# Mutations at the interface of a nanobody and an acyl carrier protein

The starting design was a nanobody (VHH) that lay against a largely helical face of an acyl carrier protein from Bacteroidota, using all three CDR loops and part of its framework.

Target sequence: MKNQEIIEKINGFLVEEFEVDADKITPEANLKETLGLDSLDYVDLVVVIESNFGFKVKGEDFVGIVNFQDFYNYILSKVGEKQEVK

Starting nanobody: DVQLVESGGGLVQPGGSLRLSCAASGFTFSPRALGWFRQAPGKEREFIGAIFTRTGKVYYAVSEKGRFTISRDNSKNTLYLQMNSLRPEDTAVYYCAAIFGYELGGRIILEYYWGQGTLVTVSS

The predicted pose of the binder on its target:
């Protein structure tokens, strides 16, 4: 799966699940503020990620995720690890 | 103490149906989501789907082919997995999980509580 396809999939489920306007999802936009996430919504985000990509997200994984570019990079890294034969 | 107890596993023929139950108890607070996972021999645990307890919305893994249905009985605090058209590749230990999330000192904490699992064997 190419990086562009993964990013499109991410934006798609973010728009659908969090009812955010797609034009507000930009690489530099703040993830939490743009999606309106509270502490419980992180469970929802984790479930949606696992549903779409099949990897488990840990709470500490969010420490370095501030904007959408950070979020894409995190998911791209995790999907890359899952696709490697190791 | 949080307890999740799966039941309903067993031997079933290909094409058959089976309904798994998960009795959940001991929660001081309701979990955000209740989910089903499975682990086949030699494989990693695989997400099947989850139901959000506040909204009742259900998510299924994109690999799921529409043969499985997740439901919840709020009056009994019981989670169900209805499995239809079972195939030998569905053979696995099936786990339910309670998923909690909260913020502590600015940190995101995700806690999963697992049952011990119930074995489903699909074979002739």
């Amino acid at each position: 799966m190419k990086n562009q396809e993964i990013i499109e999939k991410i934006n798609g489920f973010l728009v659908e699940e969090f009812e955010v306007d797609a034009d507000k999802i930009t690489p530099e936009a703040n993830l939490k503020e743009t999606l309106g996430l509270d502490s419980l919504d992180y469970v929802d985000l984790v479930v949606v990620i696992e549903s779409n990509f099949g990897f488990k997200v840990k709470g500490e994984d969010f420490v370095g995720i501030v904007n959408f570019q950070d979020f894409y990079n995190y998911i791209l890294s995790k999907v890359g690890e899952k696709q490697e034969v190791k | 103490d949080v307890q999740l107890v799966e039941s309903g596993g067993g031997l079933v023929q290909p094409g058959g149906s089976l309904r798994l139950s998960c009795a959940a108890s001991g929660f001081t607070f309701s979990p955000r989501a209740l989910g089903w996972f499975r682990q086949a021999p030699g494989k990693e645990r695989e997400f099947i789907g989850a139901i959000f307890t506040r909204t009742g919305k259900v998510y299924y893994a994109v690999s799921e082919k529409g043969r499985f249905t997740i439901s919840r009985d709020n009056s009994k605090n019981t989670l169900y997995l209805q499995m239809n058209s079972l195939r030998p590749e569905d053979t696995a230990v099936y786990y339910c999980a309670a998923i909690f999330g909260y913020e502590l000192g600015g940190r995101i904490i995700l806690e999963y509580y697992w049952g011990q699992g119930t074995l489903v064997t699909v074979s002739s």

All structures and effects described here were predicted, and none rests on a binding measurement. Residues are numbered sequentially along each chain, not by an antibody scheme.

The target presented a hydrophobic strip of Leu40, Val43, Val46 and Val47, bordered by acidic residues. The binder covered it with Phe52, Tyr59, Ile99 and Leu110, while its Arg32 lay over one end and formed salt bridges with target Asp41 and Asp44. The binder's framework met the target around Glu50 and Ser51. Each variant was compared with the baseline, the best design up to that point.

## A50V and L110F

After A50V and L110F, the binder was predicted to bind more loosely. Ala50 in CDR2 had grazed target Val47, and Leu110 in CDR3 had rested on target Val43, Val46, Lys58 and Gly59. The larger side chains may have crowded the interface, but the variant could not be placed reliably.

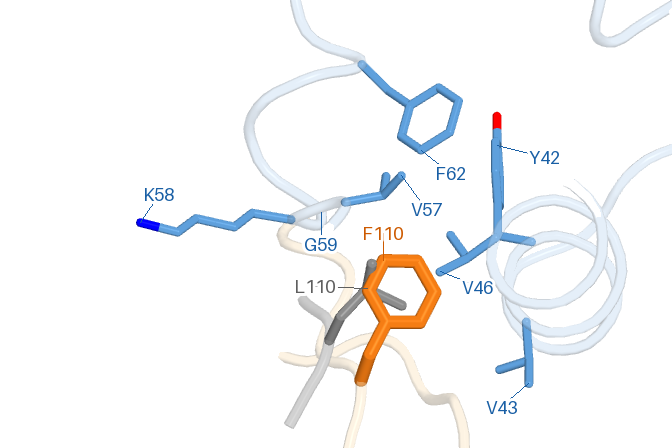
L110F, with the old side chain gray, the new one orange, and target residues including Val43, Val46 and Gly59 blue. Each close-up shows one of several predicted models, with close polar atoms joined by dashes; only those that persist from model to model count as bonds in the text.

## Y59K and I99Y

Together, Y59K and I99Y stabilized the modelled complex, and both were carried forward. In CDR2, Lys59 replaced a hydrogen bond to target Glu17 with a salt bridge. In CDR3, Ile99 had reached only target Val43, whereas Tyr99 covered Val43, Val46 and Val47 and hydrogen-bonded to Glu50. A ring tipped with a hydroxyl plausibly suited this acid-edged strip, although neither mutation was tested alone.

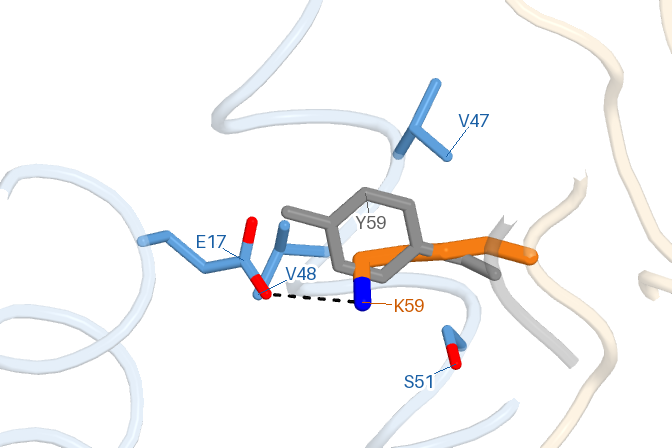
Y59K beside target Glu17, Val47 and Val48.

## R32L and Y102Q

With R32L and Y102Q, predicted affinity fell. In CDR1, Leu32 still touched target Val43 but gave up arginine's contact with Leu40 and its salt bridges to Asp41 and Asp44. Tyr102 in CDR3 had only brushed target Ser39, and glutamine made no lasting contact, so the lost charge seemed the likelier cause.

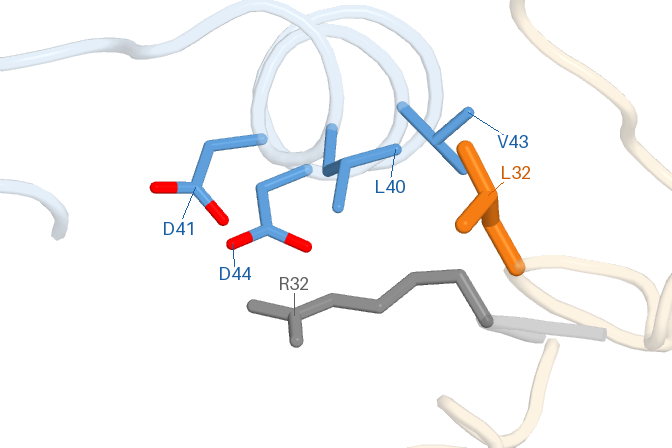
R32L beside target Leu40, Asp41, Val43 and Asp44.

## Y99R and Y112Q

After Y99R and Y112Q, looser binding was expected. Arg99 formed a salt bridge with target Glu50 but no longer covered the three valines. Gln112 in CDR3 lost tyrosine's contacts with target Val46 and the Val57 backbone. The new charge pair apparently could not repay these losses.

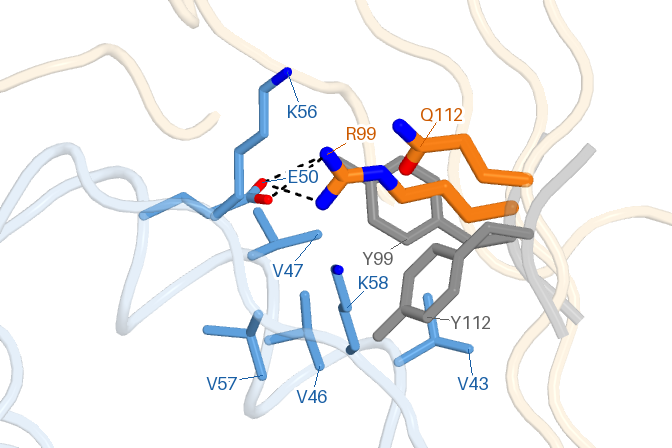
Y99R and Y112Q near target Val43, Val46, Glu50 and Val57.

## R32H and K59Y

R32H with K59Y greatly destabilized the modelled complex. The pair removed the binder's charged partners for target Asp41, Asp44 and Glu17. Histidine, shorter than arginine and mostly neutral, was probably a poor substitute, but no dependable structure emerged to show this.

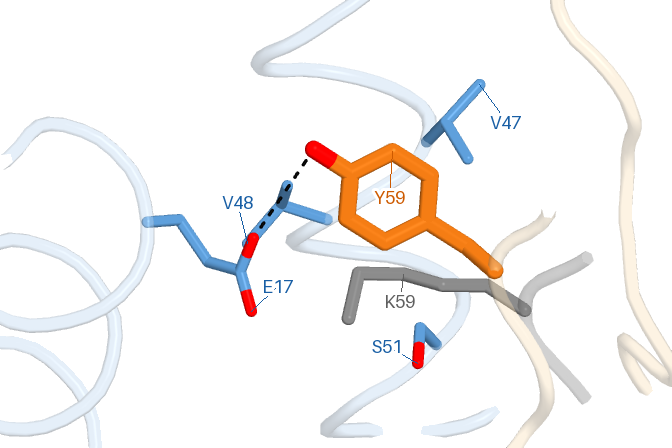
K59Y near target Glu17, Val47 and Ser51.

## K59Y and Y102H

When the binder carried K59Y and Y102H, its computed affinity dropped. Tyr59 traded the salt bridge with target Glu17 for a hydrogen bond and added packing against Glu17 and Val48. His102, like tyrosine, only skimmed target Ser39, suggesting that the lost charge mattered in this setting.

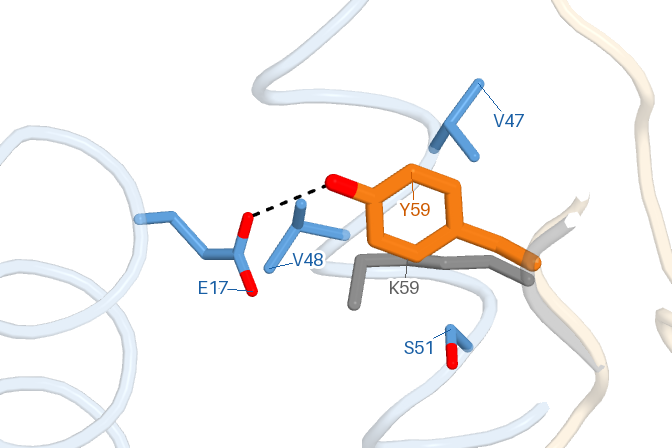
K59Y beside target Glu17, Val47 and Val48.

## Y102H and Y112M

After Y102H and Y112M, the binder was predicted to bind much as before, and the baseline stood. His102 stayed marginal. Met112 lost tyrosine's contact with target Val46 and its hydrogen bond to Val57, merely grazing Glu50 and Val57. Those tyrosine contacts therefore appeared dispensable.

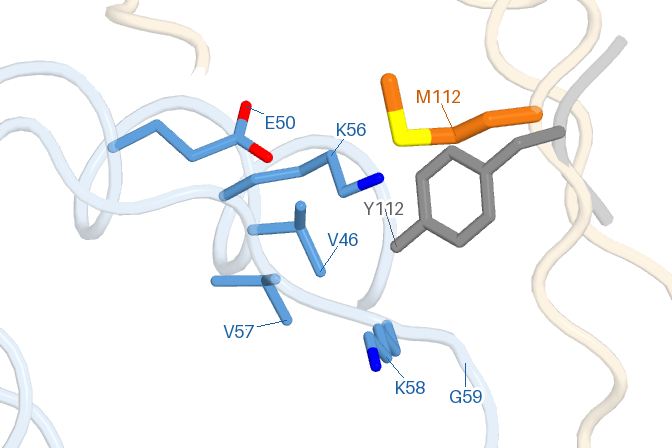
Y112M near target Val46, Glu50 and Val57.

## Y99F and Y112H

Y99F with Y112H was computed to destabilize the complex severely. Phe99 lacked the hydroxyl that had bonded to target Glu50, and His112 replaced the ring lying on target Val46. The hydroxyl may have been important, but the paired change and an uncertain binding geometry left this unresolved.

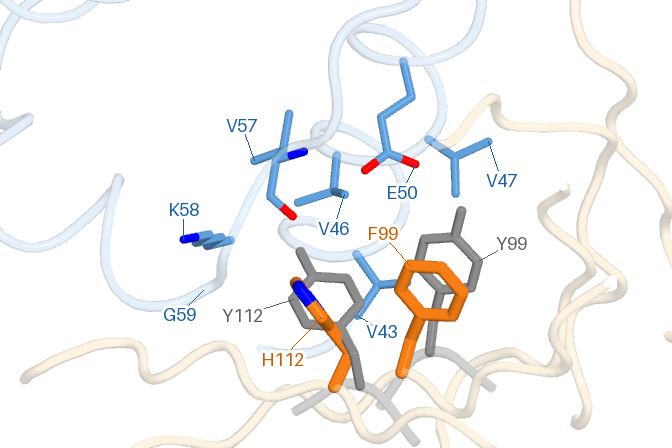
Y99F and Y112H near target Val46, Val47, Glu50 and Val57.

## F52N

With F52N alone, predicted affinity rose, and the variant became the baseline. Phe52 in CDR2 had lain against target Asp44 and Val47, whereas Asn52 hydrogen-bonded to Asp44. A small amide probably made a better neighbour for the carboxylate than a nonpolar ring did.

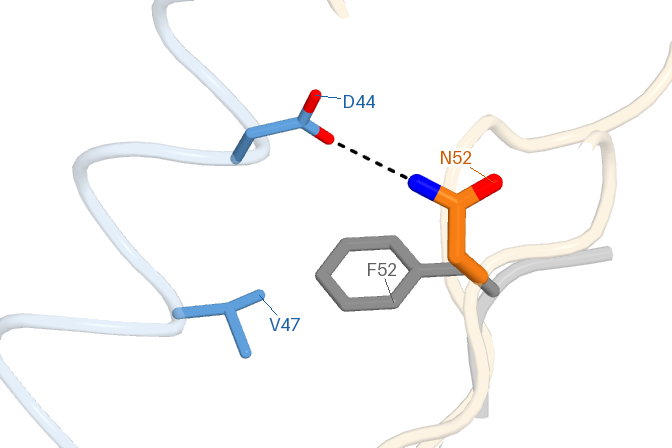
F52N beside target Asp44 and Val47.

## Y99I and E103G

After Y99I and E103G, the binder was expected to bind far more loosely. Ile99 retained target Val43 but lost Val46, Val47 and the hydrogen bond to Glu50. Position 103 in CDR3 made only glancing contact before and after, which pointed to the missing tyrosine as the main cost.

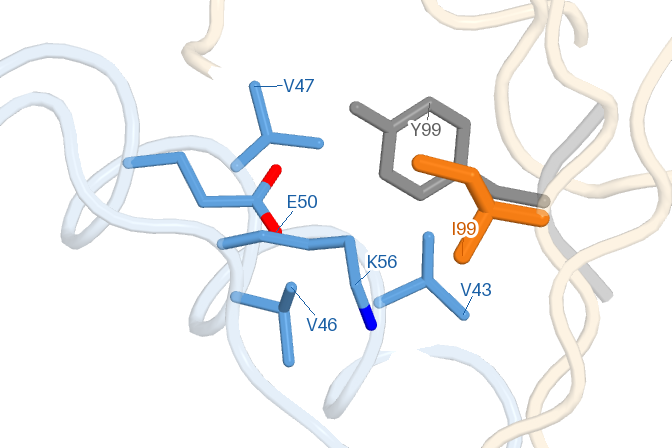
Y99I beside target Val43, Val46, Val47 and Glu50.

## G101Q and I108T

The CDR3 mutations G101Q and I108T strongly destabilized the predicted complex. Gly101 had scarcely met the target, while Gln101 pressed against its Asp41 and Tyr42 and bonded to its backbone. Thr108 kept target Tyr42 but lost Ser39. Binder Arg32 meanwhile lost target Leu40 and Asp44, so glutamine may have gained its contacts by displacing better ones.

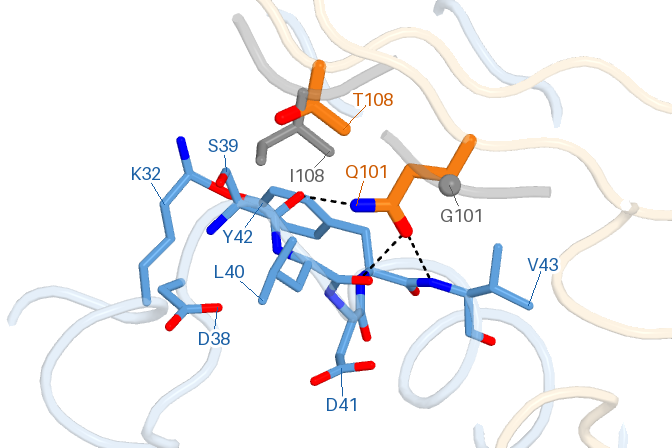
G101Q and I108T near target Ser39, Asp41, Tyr42 and Val43.

## K59Y and G101A

With K59Y and G101A, computed affinity increased, and both entered the baseline. Tyr59 hydrogen-bonded to target Glu17 while binder Lys57 took over the salt bridge, perhaps sparing the cost of losing Lys59. Ala101, like glycine, only brushed target Ser39, Leu40 and Val43. It may have stiffened the loop, but its contribution was not isolated.

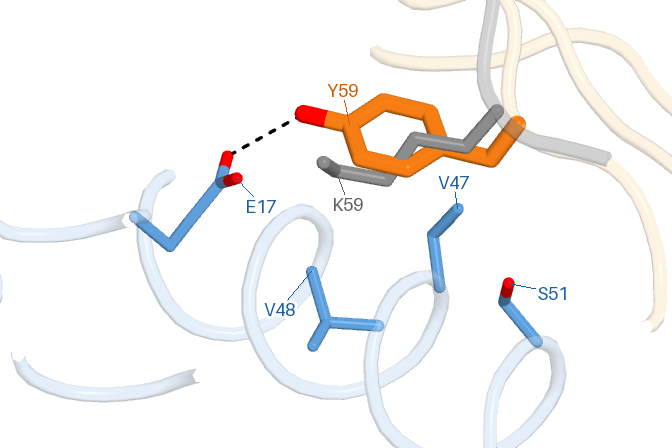
K59Y with target Glu17, Val47, Val48 and Ser51.

## R32Q and Y112E

After R32Q and Y112E, weaker binding was predicted. Gln32 preserved the packing against target Leu40 and Val43 but neither aspartate salt bridge. Glu112 paired with target Lys56 while giving up hydrogen bonds to Glu50 and Val57. The result again suggested that binder position 32 needed its charge.

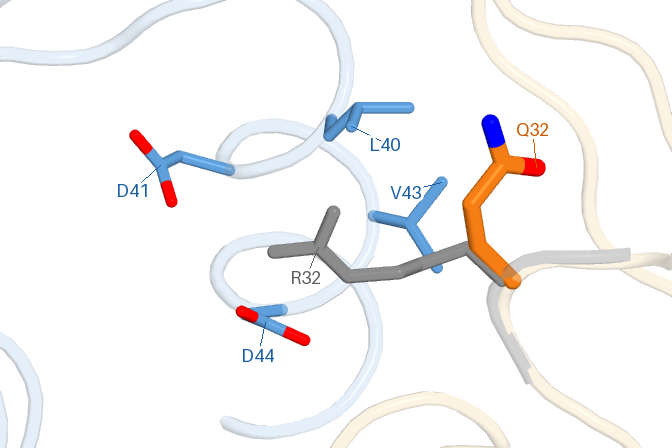
R32Q beside target Leu40, Asp41, Val43 and Asp44.

## Y99I and E103N

Y99I with E103N sharply destabilized the modelled complex. In the baseline, Tyr99 had spanned the target's valines and Glu50, and Glu103 had formed a salt bridge with target Lys32. No trustworthy placement was found for the variant, so either loss could have contributed.

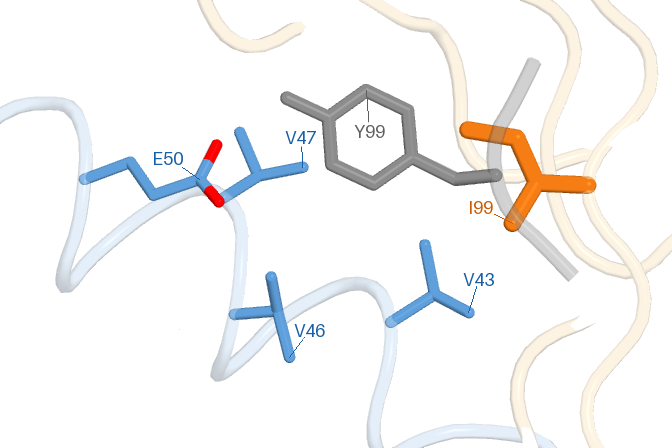
Y99I near target Val43, Val46, Val47 and Glu50.

## A101L

When the binder carried A101L, predicted affinity fell steeply. Leu101 packed against target Tyr42 and Val43, where alanine had made little contact. However, binder Arg32 lost both salt bridges, and binder Tyr59 lost its hydrogen bond to target Glu17. As with glutamine, bulk here seemed to disturb the surrounding interface.

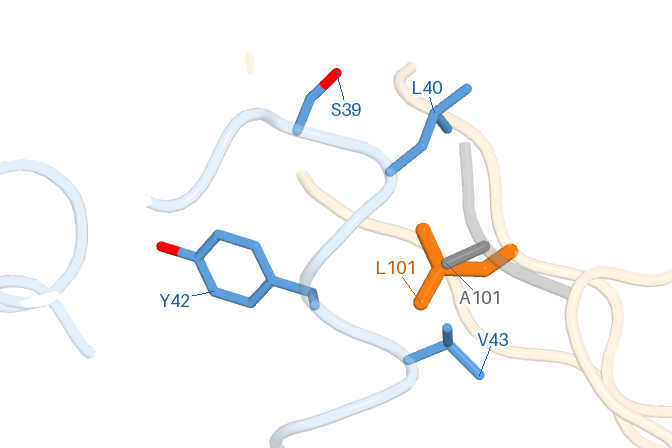
A101L among target Ser39, Leu40, Tyr42 and Val43.

## A33F

After A33F, the binder was expected to bind less tightly. Ala33 in CDR1 had lightly touched target Val43 and Val47, and phenylalanine pressed on both and on Asp44. The ring probably crowded CDR2, since binder Ala50 lost target Val47 and binder Asn52 lost its hydrogen bond to Asp44.

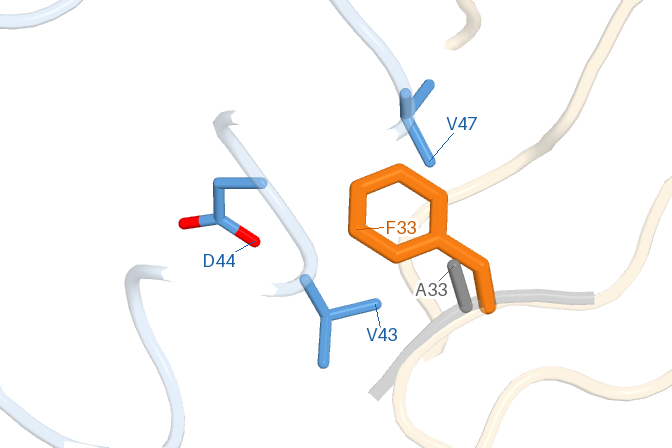
A33F beside target Val43, Asp44 and Val47.

## L110A and Y112V

L110A with Y112V greatly destabilized the computed complex. Leu110 had rested on target Val46, Val57 and Gly59, but alanine hardly reached Gly59. Val112 kept none of tyrosine's contacts with target Glu50, Lys56 and Val57. Shortening both side chains apparently left this end of CDR3 with little grip.

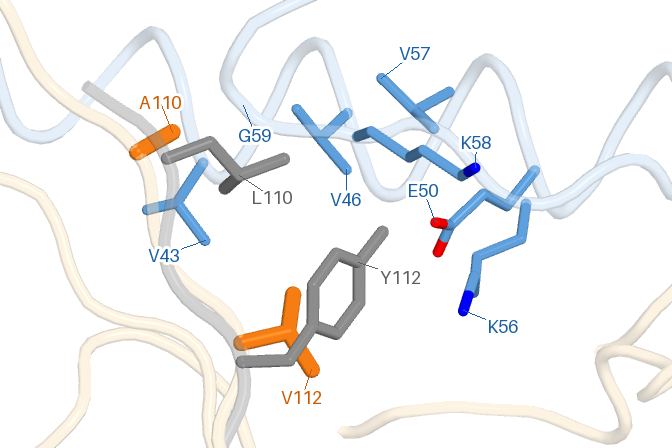
L110A and Y112V near target Val46, Lys56, Val57 and Gly59.

## F29Y and Y112T

With F29Y and Y112T, predicted affinity rose, and both were kept. Position 29 in CDR1 made no stable target contact with either side chain. Thr112 exchanged hydrogen bonds to target Glu50 and Val57 for one to Lys56, and binder Phe47 gained a backbone hydrogen bond to target Gly54. The smaller residue may have let the framework settle closer, although an indirect effect of F29Y could not be excluded.

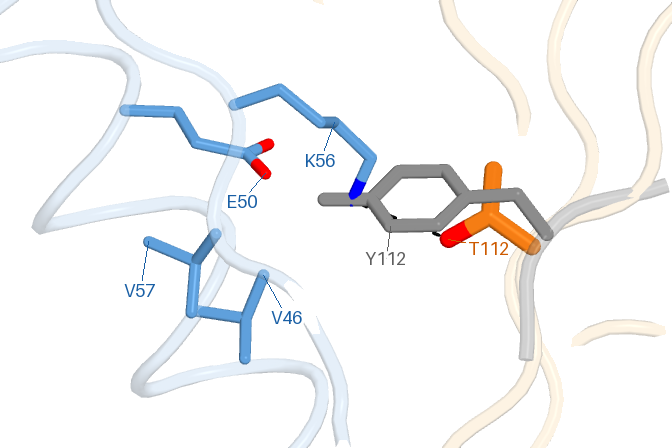
Y112T near target Val46, Glu50, Lys56 and Val57.

## The final design and the target's preferences

This last variant was the best overall, with a confidently modelled interface and far better predicted binding than the start. It carried F29Y, F52N, I99Y, G101A and Y112T, position 59 having returned to tyrosine.

Final nanobody: DVQLVESGGGLVQPGGSLRLSCAASGFTYSPRALGWFRQAPGKEREFIGAINTRTGKVYYAVSEKGRFTISRDNSKNTLYLQMNSLRPEDTAVYYCAAYFAYELGGRIILETYWGQGTLVTVSS

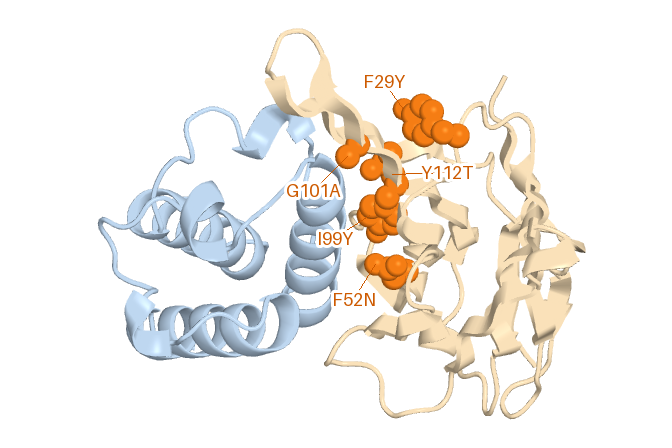
The final complex, with the target pale blue, the binder pale orange, and side chains differing from the start as orange spheres.

The predictions favored a binder that covered the target's hydrophobic strip while giving its acidic rim polar partners. Tyrosine at binder position 99 did both, spanning the valines and bonding to Glu50, and arginine at 32 paired with target Asp41 and Asp44. Every variant that replaced either fared worse, though each also carried a second mutation. Asparagine was preferred to phenylalanine at 52, and binder Tyr59 and Lys57 together served target Glu17.

At the edges, the favored design kept hydrophobic Ile108 and Leu110 against target Tyr42, while position 112 accepted several side chains, including a threonine bonded to target Lys56. The predictions argued against neutralizing position 32, shortening 110 and 112 together, and placing bulky residues at 33 or 101, where new contacts came at the expense of neighbouring salt bridges and hydrogen bonds.